Shaping a minibinder against a ubiquitin-like domain

Our target is a ubiquitin-like domain-containing protein from the Parcubacteria group. The site combines a methionine-rich helix, the loop after it and neighbouring strands, with polar residues around the rim. Every structure and binding outcome here is computed, not measured.

Target sequence: MNEEDMRKMAEDMSKISGVPKPVFLKIQYDGELQKITGKAEHSMFISEGATFSYLLHNIFIEYPEIAKRYSPGTLGFCIDGVPPKMHTPLFAGDTIIFSVPFHYSPE

Starting binder sequence: MSIRLIILLIFVKTLMKAVRKYKQTNPLSKSIEKMLNMTLYFLNEIEIMLEETKSSELTEEEQEKKAEKIEKSMEKFLKILIKYLKKQ

Predicted structure:
């Protein structure tokens, strides 16, 4: 199912229900977080006007073990090479990278 | 407070938890995962509408009527989900 089909599905669901169409985002995880999520990336759909704090809350709902192991102050976040603030607005097509930047793994 | 509103809110929260658990415990294609993530978005918006109705200054009768409208909206987009899942 391609991106056009997903946008059509979102439009169909929104029209029939009256619920606003979502904003489409991509979430990417570093190797440490992938141990919890089981995936390198996934799509996320949020309401228009949502901020980074809302996105983070939804990630913690989806993956409670991340919230259990790491406080927001210990996680690293990046949108287009720039760390967001809690109030940073999110836009369609944004890619948000989650990482554990203070983790050192001796080799 | 409307009993229909309370039951529907519990149902929506339970359904979202079930969908999240299904995603975590089953191998899914990227297409199916995206469809379920989109459905979680719509269910979350339904939950917000119900929570707003619950905490509003509406009468019990007004809450009941609003809950019925929200329930019908949810049923409609869930039928769309099934339509798209059949194409997979």
């Amino acid at each position: 199912m391609n991106e056009e089909d997903m946008r059509k599905m979102a439009e169909d669901m929104s029209k029939i229900s009256g619920v606003p169409k979502p904003v489409f985002l991509k979430i990417q995880y570093d190797g440490e977080l992938q141990k919890i999520t089981g995936k390198a990336e996934h799509s996320m759909f949020i309401s228009e006007g949502a901020t980074f704090s809302y996105l983070l809350h939804n990630i913690f709902i989806e993956y409670p073990e991340i919230a259990k192991r790491y406080s927001p102050g210990t996680l690293g976040f990046c949108i287009d090479g720039v760390p967001p603030k809690m109030h940073t607005p999110l836009f369609a097509g944004d890619t948000i990278i989650f990482s554990v930047p203070f983790h050192y793994s001796p080799e | 407070m409307s009993i229909r509103l309370i039951i529907l809110l519990i149902f929506v929260k339970t359904l979202m938890k079930a969908v999240r658990k299904y995603k975590q415990t089953n191998p899914l294609s990227k297409s199916i995962e995206k469809m379920l993530n989109m459905t979680l978005y719509f269910l979350n918006e339904i939950e917000i509408m119900l929570e707003e109705t619950k905490s509003s200054e509406l009468t019990e009768e007004e809450q009941e009527k609003k809950a019925e409208k929200i329930e019908k909206s949810m049923e409609k987009f869930l039928k769309i989900l099934i339509k798209y899942l059949k194409k997979q």

The binder has 88 residues in three helices. Every swap is in the binder, and partner residues are marked as the target's. Each variant is built on and compared with the incumbent, the best design so far.

Is phenylalanine in place of Met38, with isoleucine in place of Thr53, harmful or helpful? Prediction: very harmful, apparently. Met38, on the second helix, lies against the target's Met6, Met9, Ala10, Met13, Phe24 and Phe45, while Thr53 has no lasting contact. The variant cannot be placed reliably on the target, so we have no new contacts to tell us which swap is responsible.

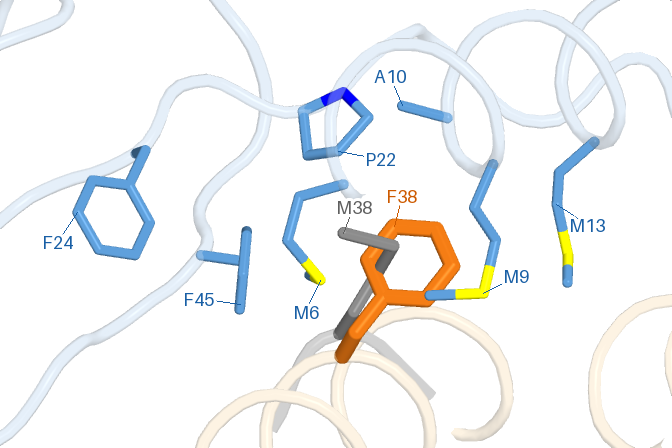
Phenylalanine in place of Met38 near target Met9, Met13 and Phe45, with the old side chain gray, the new one orange and target residues blue. Dashes in these pictures mark polar contacts in a single prediction; the text goes by what most predictions agree on, which may be fewer bonds.

If the incumbent acquires leucine in place of Asn37, phenylalanine in place of Met38 and leucine in place of Ile80, which way does binding move? Prediction: downward, most likely. Leu37 adds target Ser43 to its contact with Phe45, Phe38 trades target Phe24 for Met1, and Leu80 reaches target Met9 and Asp12 besides Met13. Wider contact does not explain a loss, though binder Lys23 now sits near target Lys39, and like charges repel.

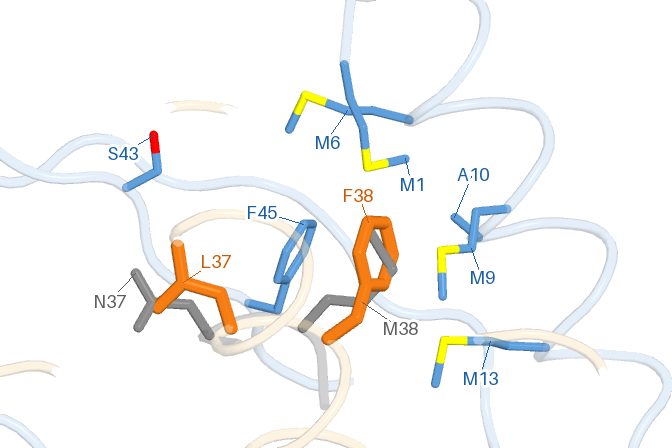
Phenylalanine in place of Met38 and leucine in place of Asn37, with target Met6, Met9, Met13, Ser43 and Phe45.

Do lysine in place of Arg20, isoleucine in place of Lys34 and leucine in place of Asn37 reduce affinity? Prediction: no, affinity seems to increase. Lys34 meets only target Met6, whereas Ile34 also reaches Met1 and Phe45, and Leu37 again covers target Ser43 and Phe45. On the first helix, Lys20 only grazes target Glu62, which formed a salt bridge with Arg20, and binder Lys23 and Glu33 lose their bridges too. Covering greasy surface plausibly outweighs those exposed charge pairs, although no swap is isolated. All three pass into the new incumbent.

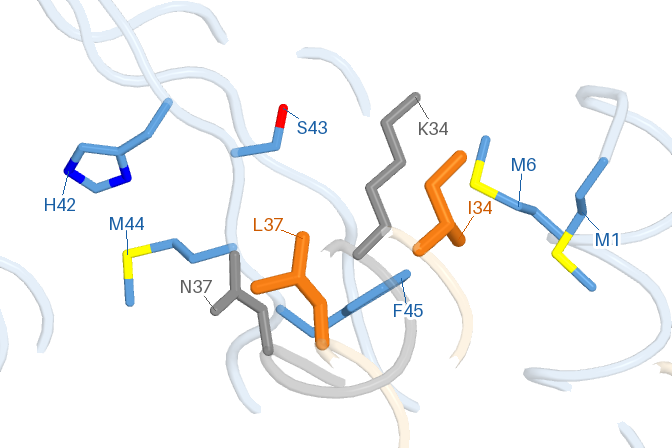
Isoleucine in place of Lys34 and leucine in place of Asn37, with target Met1, Met6, Ser43 and Phe45.

Had the incumbent carried alanine in place of Leu37, histidine in place of Glu45 and alanine in place of Ser73, would it hold more firmly? Prediction: no, about as firmly as before. Ala37 still touches target Ser43 and Phe45, His45 keeps target Pro20 and adds a hydrogen bond to Ser47, and position 73 remains marginal. Binder Glu33 also gains hydrogen bonds to target Ser43, so new polar contacts may offset the smaller side chain at 37.

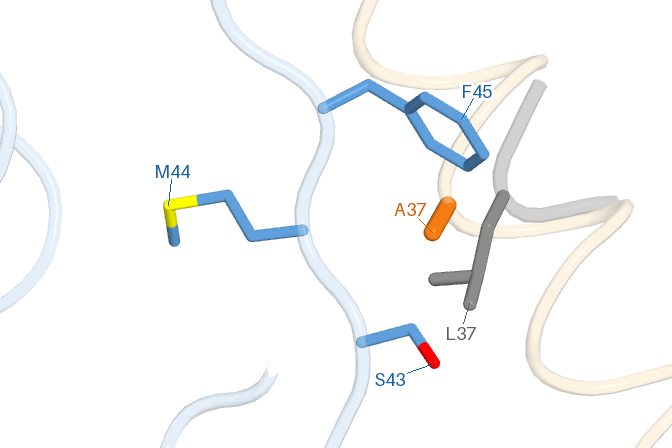
Alanine in place of Leu37, with target Ser43, Met44 and Phe45.

Assume valine in place of Ser31, tryptophan in place of Phe77 and arginine in place of Ile80. Does binding drop? Prediction: yes, it drops sharply. Val31 loses serine's hydrogen bond to the backbone of target Met1, and Trp77 meets the same target Met13 as before. Arg80 forms a salt bridge with target Asp12 but gives up isoleucine's contacts with Met9 and Met13. A charge may be a poor cover for those methionines, though the three swaps cannot be separated.

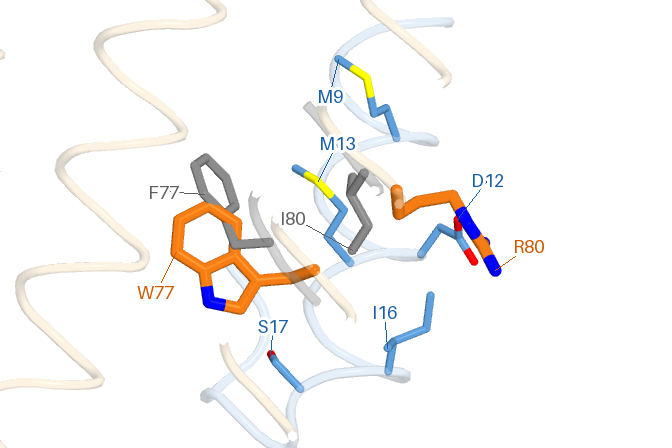
Arginine in place of Ile80 and tryptophan in place of Phe77, with target Met9, Asp12, Met13 and Ile16.

True or false: phenylalanine in place of Ser31, arginine in place of Lys76 and leucine in place of Lys87 change binding very little. Prediction: true. Phe31 loses the hydrogen bond but stays against target Met1, Arg76 keeps target Ile16, and Leu87 touches target Asp5 without the former salt bridge. Both polar links therefore look dispensable in this setting.

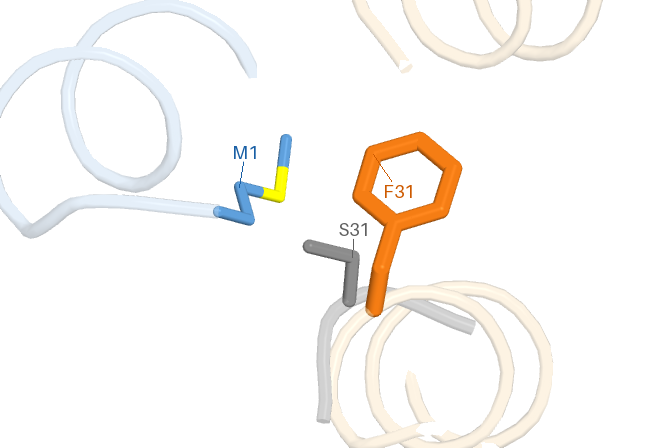
Phenylalanine in place of Ser31, beside target Met1.

Are serine in place of Met38 and tryptophan in place of Phe42 harmful or helpful? Prediction: severely harmful, apparently. In the incumbent, Met38 contacts target Met9, Met13, Pro22 and Phe45, and Phe42 contacts target Met13, Ile16 and Val19. No dependable bound arrangement emerges for the variant. Small, polar serine could leave a cavity, tryptophan could crowd its neighbours, or both.

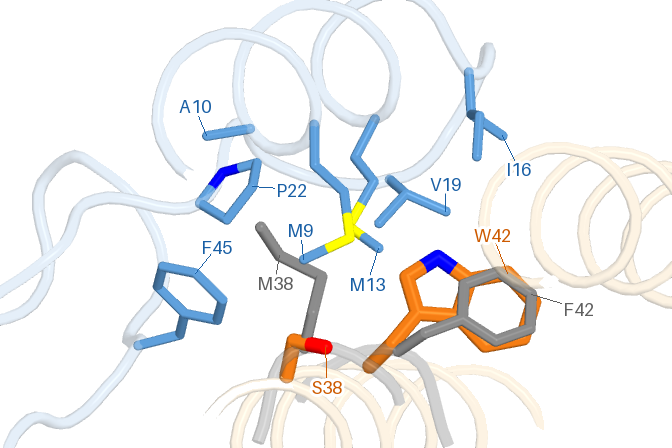
Serine in place of Met38 and tryptophan in place of Phe42, with target Met9, Met13, Ile16, Val19 and Phe45.

Where does binding go with leucine in place of Met35, glutamine in place of Glu45 and alanine in place of Ser73? Prediction: probably nowhere; it stays flat. Leu35 preserves the contacts with target Met1 and Met9, Gln45 keeps target Pro20, and Ala73, like serine, only brushes target Ile16. Similar side chains seem to do similar jobs.

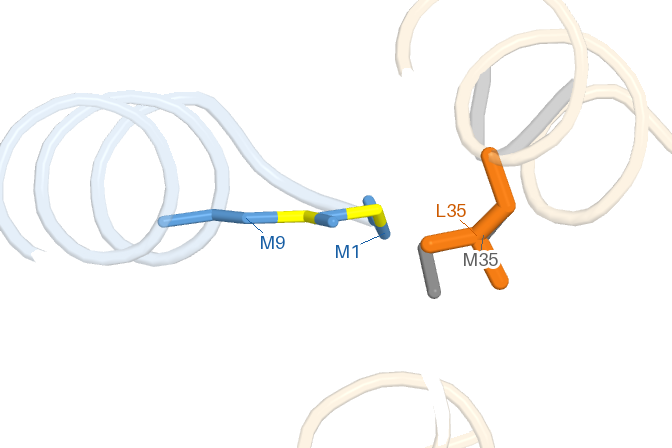
Leucine in place of Met35, with target Met1 and Met9.

Do leucine in place of Met35, proline in place of Leu37 and glutamine in place of Glu45 reduce affinity? Prediction: yes, affinity seems to fall steeply. We have just seen the swaps at 35 and 45 tolerated, and they keep their partners, so suspicion falls on proline. Pro37 retains target Phe45 but loses Ser43, and binder Ser31 lets go of target Met1. Proline cannot donate a backbone hydrogen bond and probably distorts this helix.

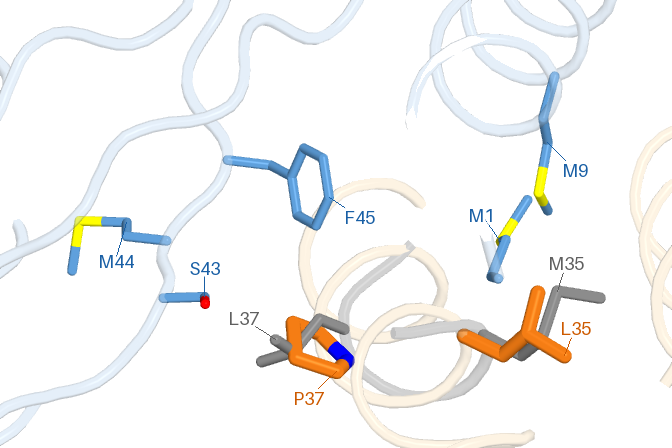
Leucine in place of Met35 and proline in place of Leu37, with target Met1, Met9, Ser43 and Phe45.

Would the binder hold more firmly with phenylalanine in place of Met38, glutamine in place of Glu45 and lysine in place of Glu71? Prediction: no, about as firmly. Phe38 keeps methionine's partners and adds target Met1, Met6 and Ala10. Gln45 stays on target Pro20, and position 71 makes no lasting contact either way. The contacts do not explain why the broader coverage brings no gain.

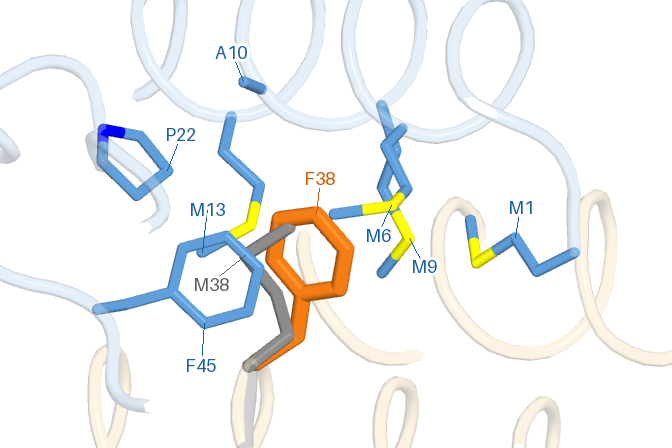
Phenylalanine in place of Met38, with target Met1, Met6, Met9, Ala10, Met13 and Phe45.

Assume aspartate in place of Glu60 and alanine in place of Ser73. Does binding drop? Prediction: no, it stays level. Both sit on the third helix, where position 60 has no stable partner and position 73 only skims the target near Ile16. There is apparently little to lose.

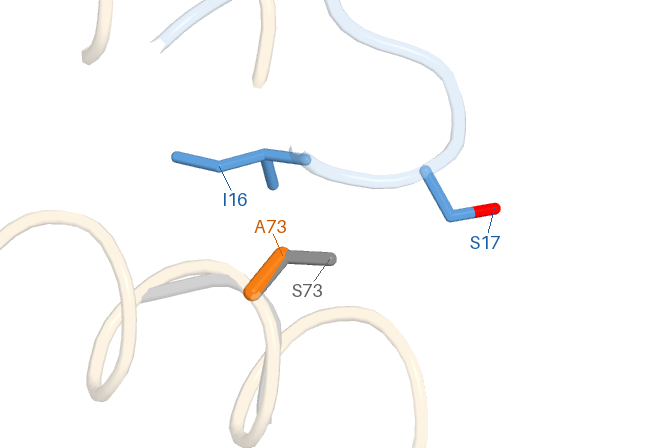
Alanine in place of Ser73, with target Ile16 and Ser17.

True or false: phenylalanine in place of Met38 and glutamine in place of Asn44 change binding very little. Prediction: false; binding improves. The ring again extends methionine's reach to target Met1, Met6 and Ala10. Asn44 hardly reaches target Tyr54, whereas the longer Gln44 makes a hydrogen bond to target Asn58. Since Phe38 has brought no gain in other company, the benefit may come from glutamine or from the pairing. Both swaps join the incumbent.

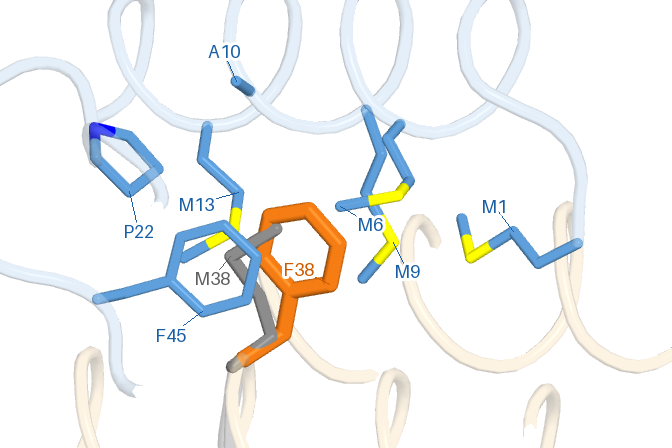
Phenylalanine in place of Met38, among target Met6, Met9, Met13, Pro22 and Phe45.

Are leucine in place of Met35 and leucine in place of Ile80 harmful or helpful? Prediction: neither, apparently. Leu35 keeps target Met1 and Met9. Leu80 loses target Met9 but retains Asp12, Met13 and Ile16, which seems to be cover enough.

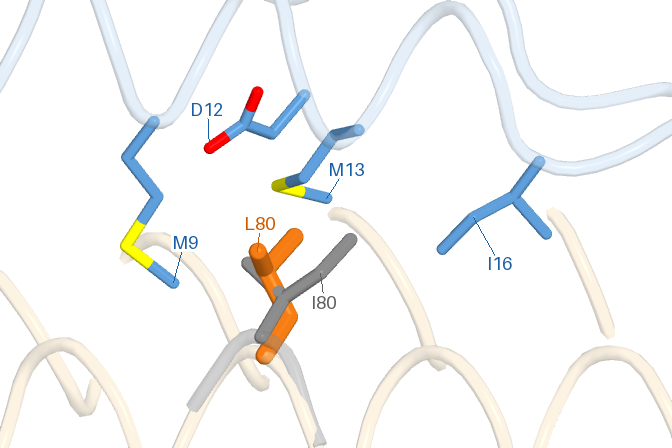
Leucine in place of Ile80, with target Met9, Asp12, Met13 and Ile16.

If the incumbent acquires aspartate in place of Gln24, glutamate in place of Lys72 and leucine in place of Ile80, which way does binding move? Prediction: probably nowhere. Asp24 makes a salt bridge to target Lys39 where glutamine had no regular partner, and position 72 stays out of contact. Leu80 loses target Met9 and Ile16. These changes may cancel, or each may matter little.

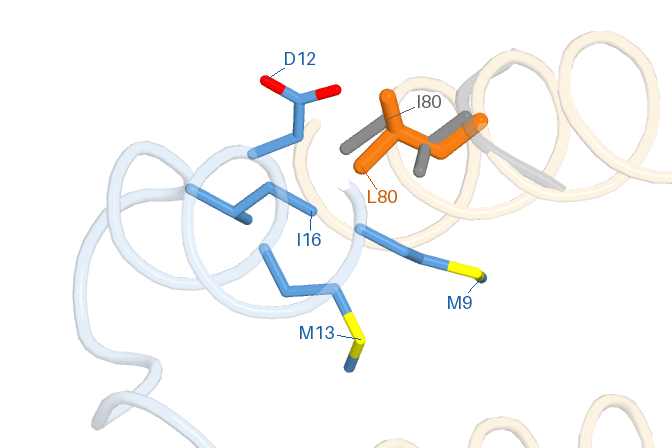
Leucine in place of Ile80, near target Asp12 and Met13.

Do tryptophan in place of Ser31, phenylalanine in place of Ile34 and methionine in place of Phe38 reduce affinity? Prediction: yes, affinity seems to decrease greatly. Trp31 touches target Met1 without serine's hydrogen bond, Phe34 trades target Met1 for Phe24, and Met38 gives up target Met1, Met6 and Ala10. Binder Met35 and Gln88 also lose target Met1. Packing around the start of the target's chain appears to loosen, but we cannot blame one swap.

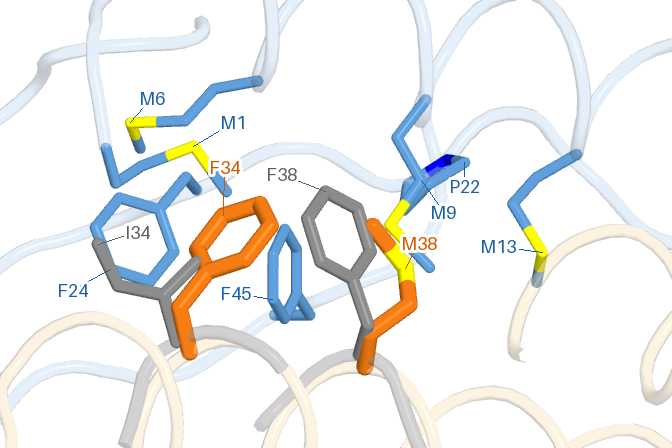
Methionine in place of Phe38 and phenylalanine in place of Ile34, with target Met1, Met6, Phe24 and Phe45.

Had the incumbent carried glutamine in place of Glu45 and glutamine in place of Lys76, would it hold more firmly? Prediction: no, about as firmly. Position 45 still rests on target Pro20 and position 76 on target Ile16. Those partners are nonpolar, so the lost charges presumably contribute little.

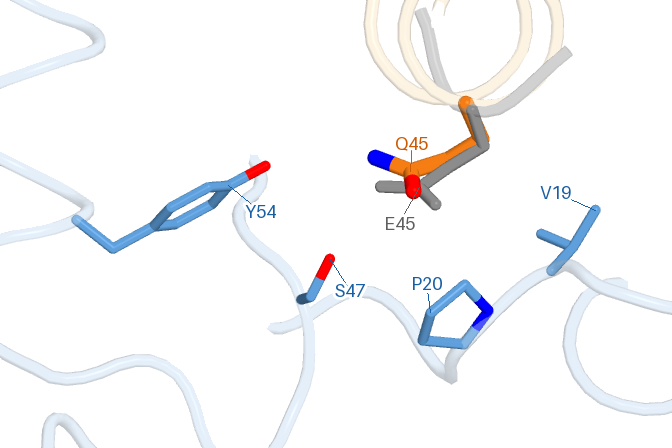
Glutamine in place of Glu45, with target Val19, Pro20, Ser47 and Tyr54.

Assume glutamine in place of Lys76 and leucine in place of Ile80. Does binding drop? Prediction: no, it stays level. Gln76 keeps target Ile16, and Leu80 again loses target Met9 while holding Met13. Binder Ser73 gains a hydrogen bond to the backbone of target Ser17, with no evident net benefit.

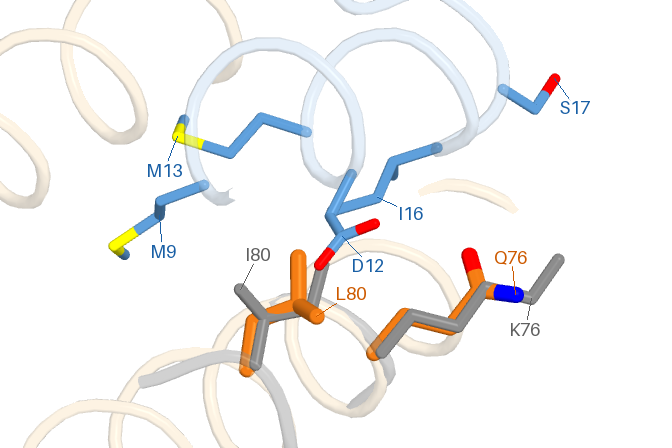
Leucine in place of Ile80 and glutamine in place of Lys76, with target Met9, Met13, Ile16 and Ser17.

True or false: glutamate in place of Ile32 and leucine in place of Met35 change binding very little. Prediction: true. Neither side chain at 32 settles against the target, and leucine once more matches methionine against target Met1 and Met9.

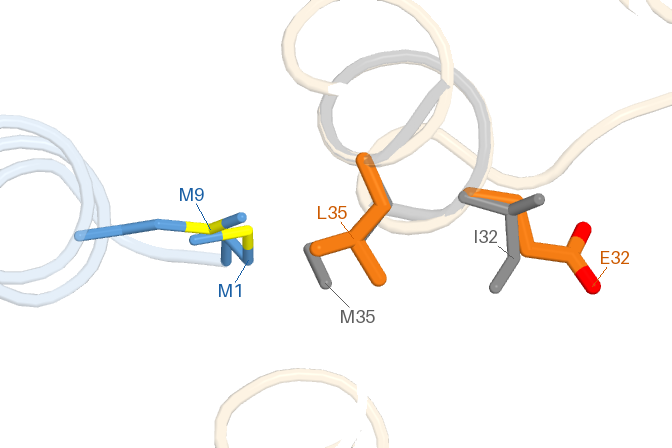
Leucine in place of Met35 and glutamate in place of Ile32, with target Met1 and Met9.

Are valine in place of Tyr41 and leucine in place of Phe42 harmful or helpful? Prediction: strongly harmful, apparently. Tyr41 spans target Met13, Pro22, Phe45, Ile46 and Ser47 and hydrogen bonds to the backbone of Pro20, while Phe42 covers target Met13, Ile16 and Val19. The variant finds no trustworthy position on the target. Smaller side chains probably cannot fill the space of the two rings, though their separate shares are unknown.

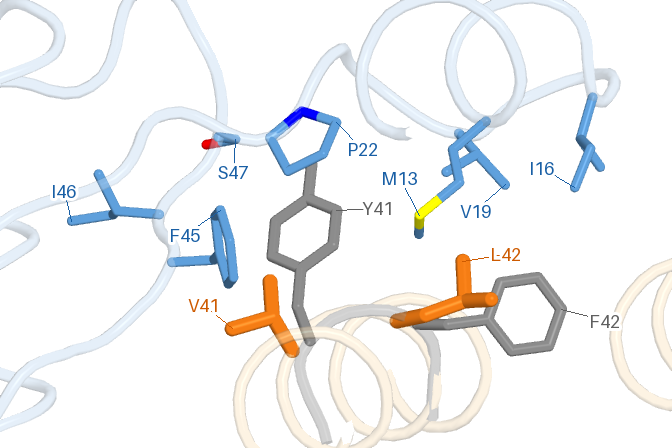
Valine in place of Tyr41 and leucine in place of Phe42, laid onto the incumbent's pose with target Met13, Val19, Pro22 and Phe45.

The best design overall is the incumbent carrying Lys20, Ile34, Leu37, Phe38 and Gln44. It is predicted to bind far better than the starting binder, and its interface is modelled with confidence.

Final binder sequence: MSIRLIILLIFVKTLMKAVKKYKQTNPLSKSIEIMLLFTLYFLQEIEIMLEETKSSELTEEEQEKKAEKIEKSMEKFLKILIKYLKKQ

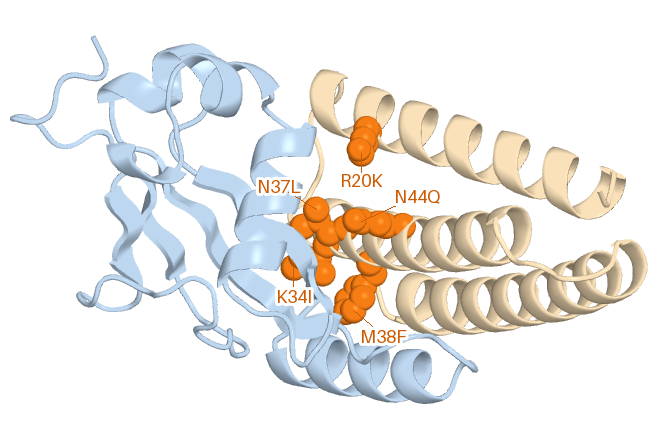
The final complex, with the target pale blue, the binder pale orange and side chains that differ from the start as orange spheres.

So what does this target want? The predictions favor a nonpolar face on the binder's second helix, with Ile34, Leu37 and Phe38 together covering the target's methionines and Phe45, and the rings of Tyr41 and Phe42 lying between target Met13 and the loop that follows it. Position 35 takes methionine or leucine. On the third helix, they favor keeping Phe77 and an aliphatic residue at 80 over target Met13. At the rim, the best design has Gln44 reaching target Asn58, while positions 45, 73 and 76 tolerate several side chains.

The predictions argue against proline within the second helix, and against combinations that put serine at 38 with tryptophan at 42, shrink both 41 and 42, crowd 31 and 34 with large rings, or bring a charge to 80. Phe38 fares differently in different company, and no added salt bridge accompanies a predicted gain, so judge each swap together with its neighbours.